Reading a minibinder interface on a YolD-like protein

The starting design is a 77-residue minibinder that rests its first and third helices against the strands and loops of a YolD-like family protein from the Terrabacteria group.

The target sequence: MPFAALRGFEELIREQERKPEPRRTLSEEDAAALSRRLSRTARGSLVRVTHYDGNAYKTTVGMVSDIDLATRSLRIVKTSIRFDDISEISELNKFNS

The starting binder: SLLTKKDQDELFAIMPDVLEKTAAEFKKLGGDVKKTKKIIRKFIRRKLAKFSKAKARVMFNFAMKSVSILLRVLANQ

Structure prediction before any mutation:
Amino acid sequence: MPFAALRGFEELIREQERKPEPRRTLSEEDAAALSRRLSRTARGSLVRVTHYDGNAYKTTVGMVSDIDLATRSLRIVKTSIRFDDISEISELNKFNS
Amino acid sequence: SLLTKKDQDELFAIMPDVLEKTAAEFKKLGGDVKKTKKIIRKFIRRKLAKFSKAKARVMFNFAMKSVSILLRVLANQ
Repeated sequence: MPFAALRGFEELIREQERKPEPRRTLSEEDAAALSRRLSRTARGSLVRVTHYDGNAYKTTVGMVSDIDLATRSLRIVKTSIRFDDISEISELNKFNS
Repeated sequence: SLLTKKDQDELFAIMPDVLEKTAAEFKKLGGDVKKTKKIIRKFIRRKLAKFSKAKARVMFNFAMKSVSILLRVLANQ
């Protein structure tokens, strides 16, 4: 087996074997608190967001570059995150000049 | 306020690059916070060169506070 083909195949296998996590359901209280935090989140806020990426939960730290209430999403760096995929959000810094 | 809406938009437009470079330099420098900050201060000052001194000071303080917070988060991982 060619050496280069074996390496690429092993990396694809490891990605396929990454452990998926089921989507979690927030309690009514937690969902309400999250909704209030999202409503106060603005462009220029530095946030820590825990969100479902389709396979597992991950935490993203970055600055909110856009918030779209019509599509119910926010953008961090170059990635859009739907509100429905967010389980936690913390504001670490905000612009207040 | 000293910063107009347009000024704020310009600041927020550069911040993703600032934070991305912060994380990249932190990793490259083996987690050295002080060396990382020195590099990022220069990077930010270059990005802010077109603004007046008064505006650049406000923008720089915000950017460096955000950088410092990101570095604390990264150092605790």

The binder's first helix lies mainly around target Arg43, Gly44 and Phe95, while its third crosses strand residues that include target Leu46, Val61, Met63, Leu92 and Asn93. Nothing here has been assayed, so all structures and effects on binding are a model's predictions. Each variant carries one or two swaps in the binder and is compared with the parent, the best design up to that point.

What happens when Lys65, which lies against target Asn93 from the third helix, goes to Thr? Predicted affinity falls, and the parent stays. The variant cannot be placed reliably on the target. A short, branched threonine may reach less far and suit the helix less well than lysine.

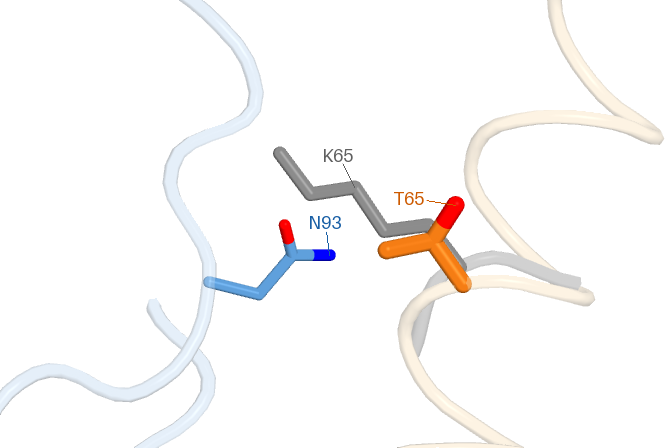
Binder Lys65 to Thr beside target Asn93, with the old side chain gray, the new one orange and target residues blue. Throughout, dashed lines are the polar contacts of just the one model drawn; a bond that most other predictions lack is treated as absent in the text.

Does it matter if Leu70, a third-helix residue touching target Val61, becomes Ile? This variant is predicted to bind much more tightly and becomes the parent. The binder shifts, Ile70 meets target Leu46, and binder Phe62 picks up target Lys94. The two side chains are the same size, so the gain probably reflects shape and the way the helix settles.

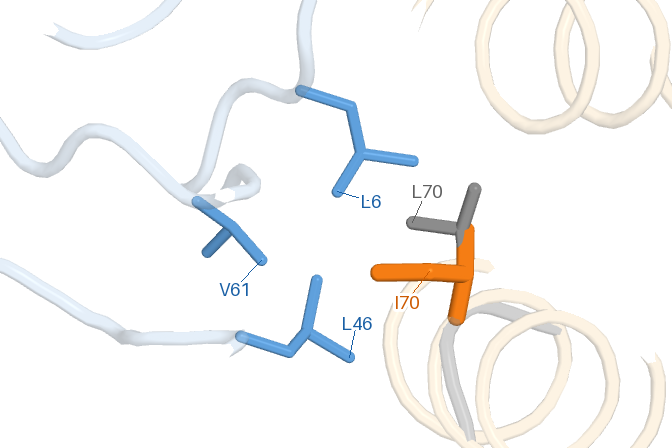
Leu70 to Ile with target Leu6, Leu46 and Val61, the old binder overlaid on the variant's pose.

What about Ile69 to Leu next door, where the isoleucine nestles among target Leu46, Leu92 and Asn93? Predicted affinity falls sharply, and the swap is dropped. No dependable bound arrangement emerges, so there are no new contacts to explain why so similar a side chain fares so differently.

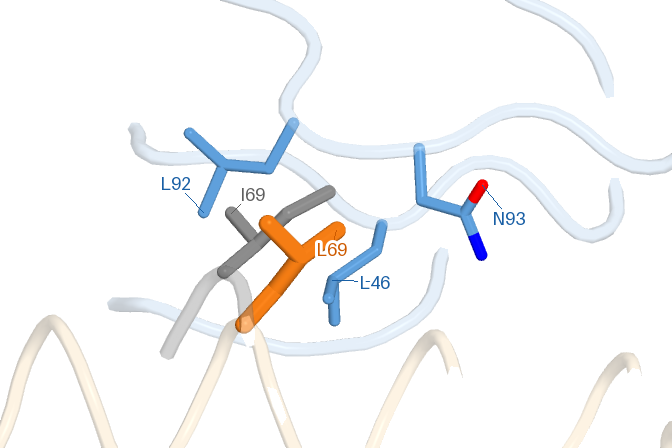
Ile69 to Leu among target Leu46, Leu92 and Asn93.

How does the third helix take two charges, Ile69 to Arg and Val73 to Glu? Ile69 has the contacts just described, while Val73 only grazes target Arg48. The pair is expected to enhance affinity, and both swaps carry forward. Arg69 keeps only the contact with target Leu92, while Glu73 touches Leu92 and forms a salt bridge with Arg48. That pairing of opposite charges is a plausible source of the gain, though neither swap is tested alone.

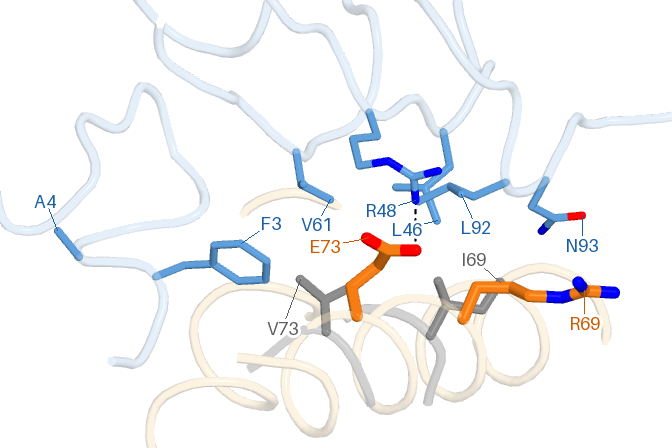
Ile69 to Arg and Val73 to Glu with target Phe3, Ala4, Leu46, Arg48, Val61, Leu92 and Asn93.

What does Gln77 to Asn do at the binder's tail, where the glutamine has no lasting hold on the target? It is predicted to be harmless but brings no gain, so the parent keeps Gln77. The asparagine finds no steady partner either, which probably explains why shortening this side chain matters so little.

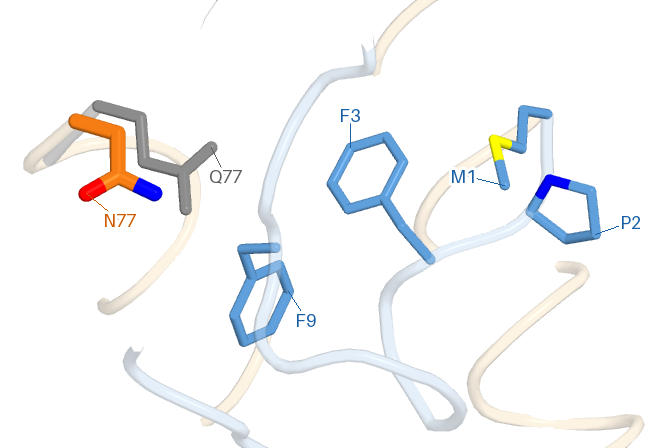
Gln77 to Asn, shown with target Met1, Pro2, Phe3 and Phe9.

And if Ile70, now resting on target Leu46, goes to Phe? Predicted affinity rises, making this the new parent. The binder shifts again, with Phe70 and Glu73 both meeting target Val61 and binder Phe62 losing a contact with target Asn93. The original leucine also touched Val61, so that contact alone is no explanation. The broad ring may cover this nonpolar spot better, or seat the helix more favorably.

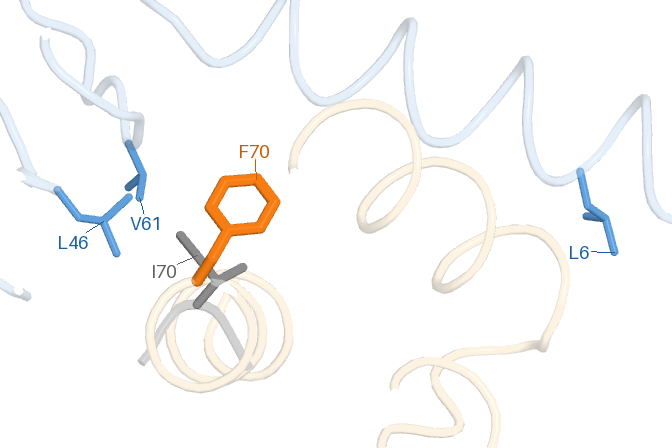
Ile70 to Phe with target Leu6, Leu46 and Val61.

What comes of pairing Leu11 to Val in the first helix with Phe62 to Val in the third? Both old residues touch target Phe95, and Phe62 also reaches target Met63 and Lys94. The variant ranks far lower and is set aside. The binder is modelled in a different position, with Val11 on target Phe9 and Val62 among target Phe9, Leu12, Ile13 and Gln16. Losing nonpolar bulk around Phe95 likely undermines the original site, but the share due to each swap is unknown.

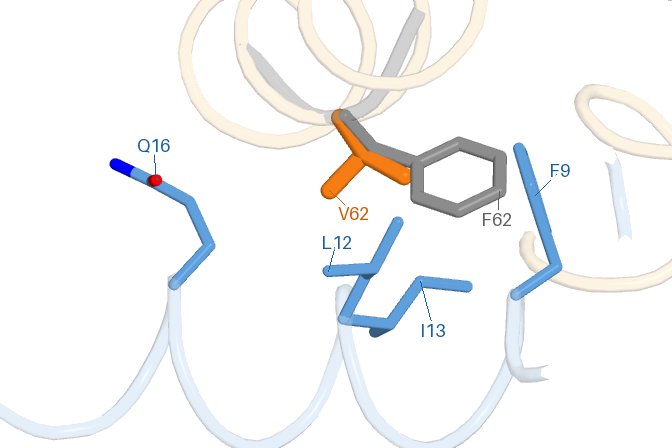
Phe62 to Val with target Phe9, Leu12, Ile13 and Gln16, the old binder overlaid on the variant's pose.

How about Ser66 to Asn together with Glu73 to Val, both in the third helix? Ser66 hydrogen-bonds to target Asn93, while Glu73 pairs with target Arg48 and touches Val61 and Leu92. The combination is predicted to be very harmful, and neither swap is kept. The model finds no convincing placement. Valine cannot form a salt bridge and asparagine needs more room than serine, so either could be responsible.

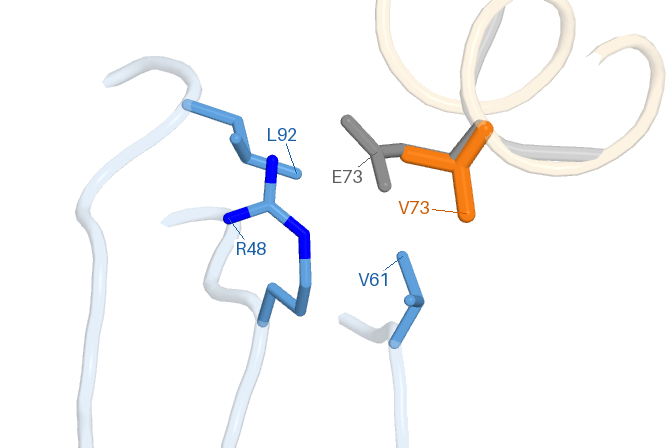
Glu73 to Val with target Arg48, Val61 and Leu92, the variant overlaid on the parent's pose.

What if Glu73, the partner of target Arg48, goes to Tyr with nothing else changed? The variant is predicted to bind much more weakly. Tyr73 lies against target Arg48 and Val61, but the salt bridge and the contact with target Leu92 are gone. Touching the arginine is apparently no substitute for complementing its charge.

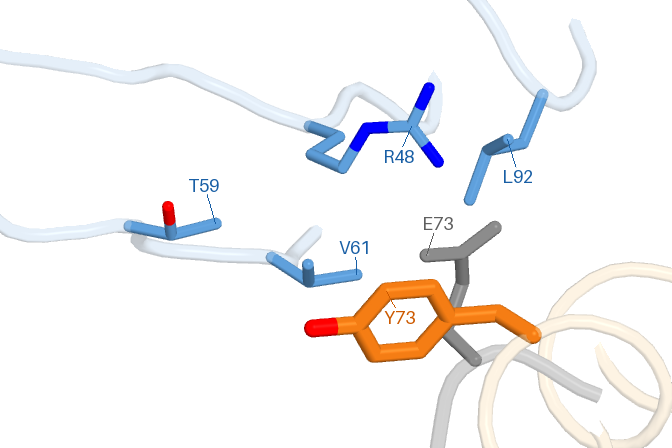
Glu73 to Tyr with target Arg48, Thr59, Val61 and Leu92.

Over in the first helix, what follows when Asp9, which forms a salt bridge with target Arg43, becomes Tyr? The swap is expected to reduce affinity greatly, so Asp9 stays. The variant has no trustworthy pose to inspect. The large ring may fit poorly beside this target loop, although this swap alone cannot separate added bulk from lost charge.

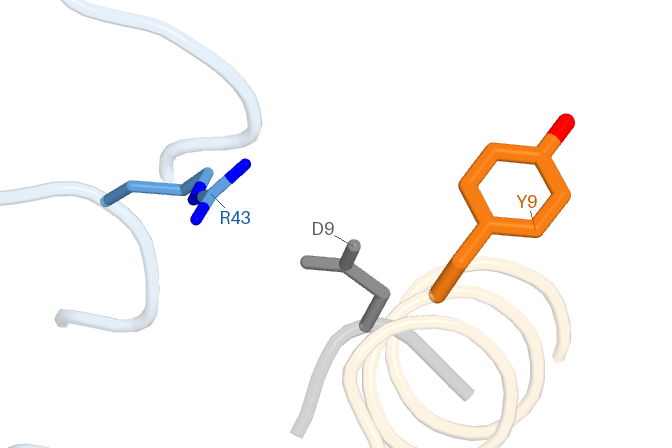
Asp9 to Tyr beside target Arg43.

One helical turn along, Phe12 sits against target Arg43, Gly44 and Phe95. What is the effect of Phe12 to Val? Predicted affinity falls steeply, and the parent stands. The model cannot settle the binder on the target with any certainty. Valine is still nonpolar, but it is probably too small to span the surface that the ring covers.

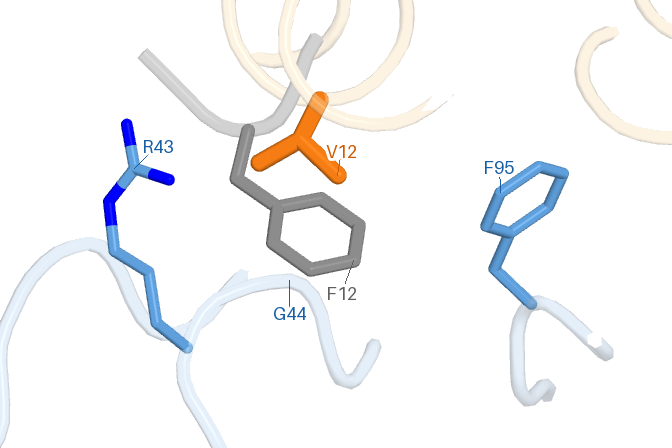
Phe12 to Val with target Arg43, Gly44 and Phe95.

How does Phe12 to Thr fare at that same patch? It also ranks far lower. Thr12 still touches target Arg43 and Gly44 but misses Phe95, while binder Phe62 gains a contact with target Asn93. Taken with the valine result, this suggests that the position needs a side chain large enough to reach Phe95 while covering the exposed backbone of the glycine.

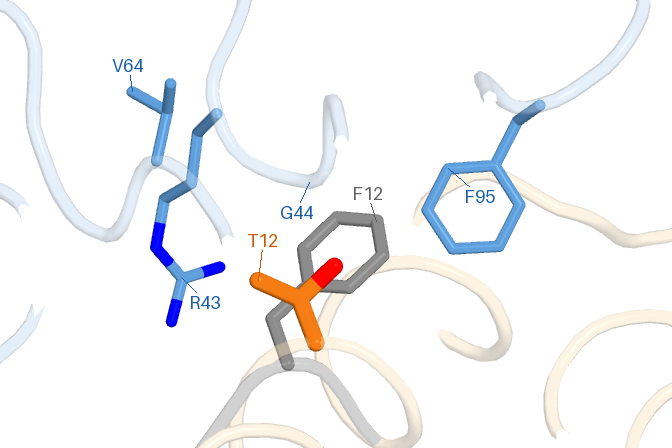
Phe12 to Thr with target Arg43, Gly44, Val64 and Phe95.

What about Asp9 to Asn, which turns the acidic partner of target Arg43 into a neutral amide? Predicted affinity is about unchanged, and the parent is retained. Asn9 only brushes Arg43, and binder Val58 gains a contact with target Phe95. This salt bridge therefore looks dispensable, and tyrosine's trouble here more likely comes from size or shape.

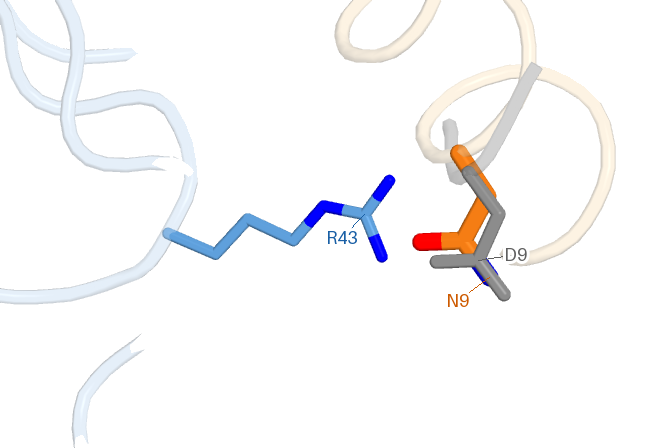
Asp9 to Asn beside target Arg43.

What does Ser66 to Asn do on its own, at the hydrogen bond to target Asn93? It is predicted to be very harmful, so serine stays. Asn66 keeps the bond and touches target Met63. Binder Asp17 and Glu20 gain salt bridges with target Lys78, and binder Arg69 reaches target Leu46. However, binder Leu3 and Leu11 let go of target Phe95, and binder Phe62 loses target Lys94. The larger side chain may lever the binder off that loop, at a cost the new contacts do not repay. This swap could also account for the earlier result with Val73, whose own effect remains unknown.

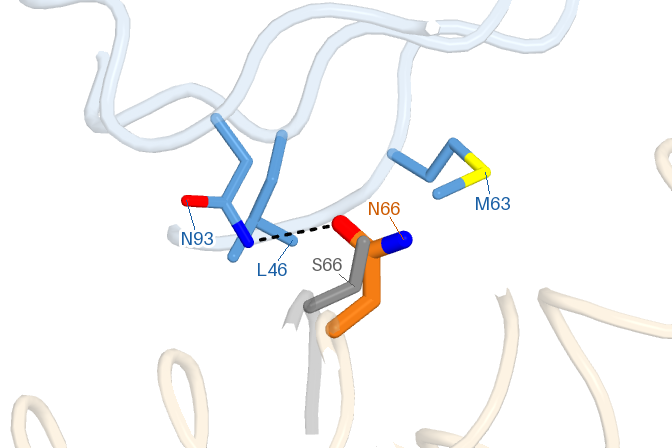
Ser66 to Asn with target Leu46, Met63 and Asn93.

Where does Glu73 to Thr land, given the glutamate's contacts with target Arg48, Val61 and Leu92? It ranks far lower than the parent, with no well-defined position on the target. Threonine is polar but short and uncharged, so it presumably cannot replace glutamate opposite the arginine.

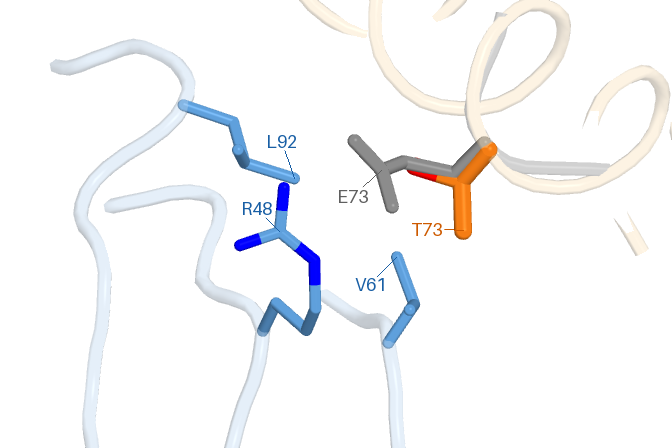
Glu73 to Thr with target Arg48, Val61 and Leu92, the variant overlaid on the parent's pose.

What happens with Arg69 to Lys plus Glu73 to Met? In the parent, Arg69 lies on target Leu92 and hydrogen-bonds to its backbone, while Glu73 pairs with target Arg48. The variant is predicted to bind much more weakly. Lys69 still touches Leu92 and Met73 meets target Val61 and Leu92, but both polar links vanish. The binder shifts, bringing its Phe12, Pro16 and Phe62 against target Met63, Val77 and Asn93, respectively. The extra packing seems not to make up for those links, though the two swaps cannot be judged separately.

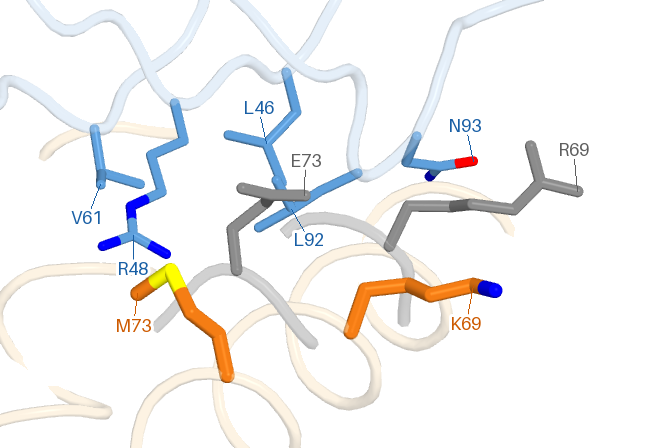
Arg69 to Lys and Glu73 to Met with target Leu46, Arg48, Val61, Leu92 and Asn93.

The best design of the series differs from the start by Ile69 to Arg, Leu70 to Phe (by way of Ile) and Val73 to Glu. It is predicted to bind much more tightly than the starting design, and its interface is modelled with confidence.

Its sequence: SLLTKKDQDELFAIMPDVLEKTAAEFKKLGGDVKKTKKIIRKFIRRKLAKFSKAKARVMFNFAMKSVSRFLRELANQ

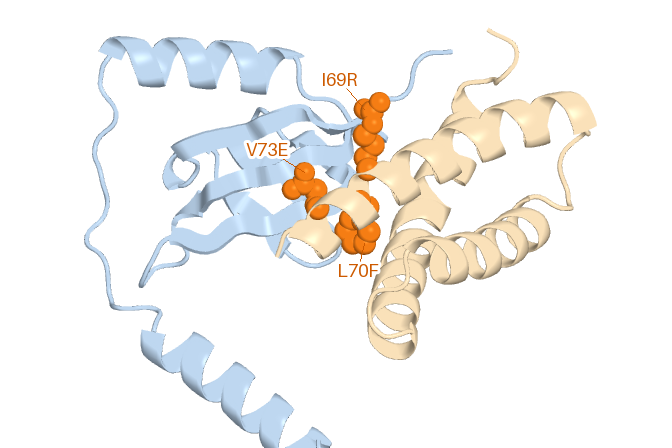
The whole final complex, with the target pale blue, the binder pale orange and the side chains that differ from the start as orange spheres.

For this target, the predictions favor a binder that surrounds target Phe95 with large nonpolar side chains, here Leu3, Leu11, Phe12 and Phe62. Along the target's strands, they favor a long Lys65 and a small Ser66 at target Asn93, an aromatic Phe70 on target Val61, and an acidic Glu73 facing target Arg48, accompanied by Arg69 bonding to the backbone of target Leu92. Binder position 9 accepts Asp or Asn, and position 77 accepts Gln or Asn.

They argue against shrinking binder Phe12, or Leu11 and Phe62 together, and against Tyr at position 9, Thr at 65, Asn at 66 or Leu at 69. Every variant that gives up Glu73 ranks far lower, so the charge opposite target Arg48 looks worth keeping, while the one opposite target Arg43 appears optional.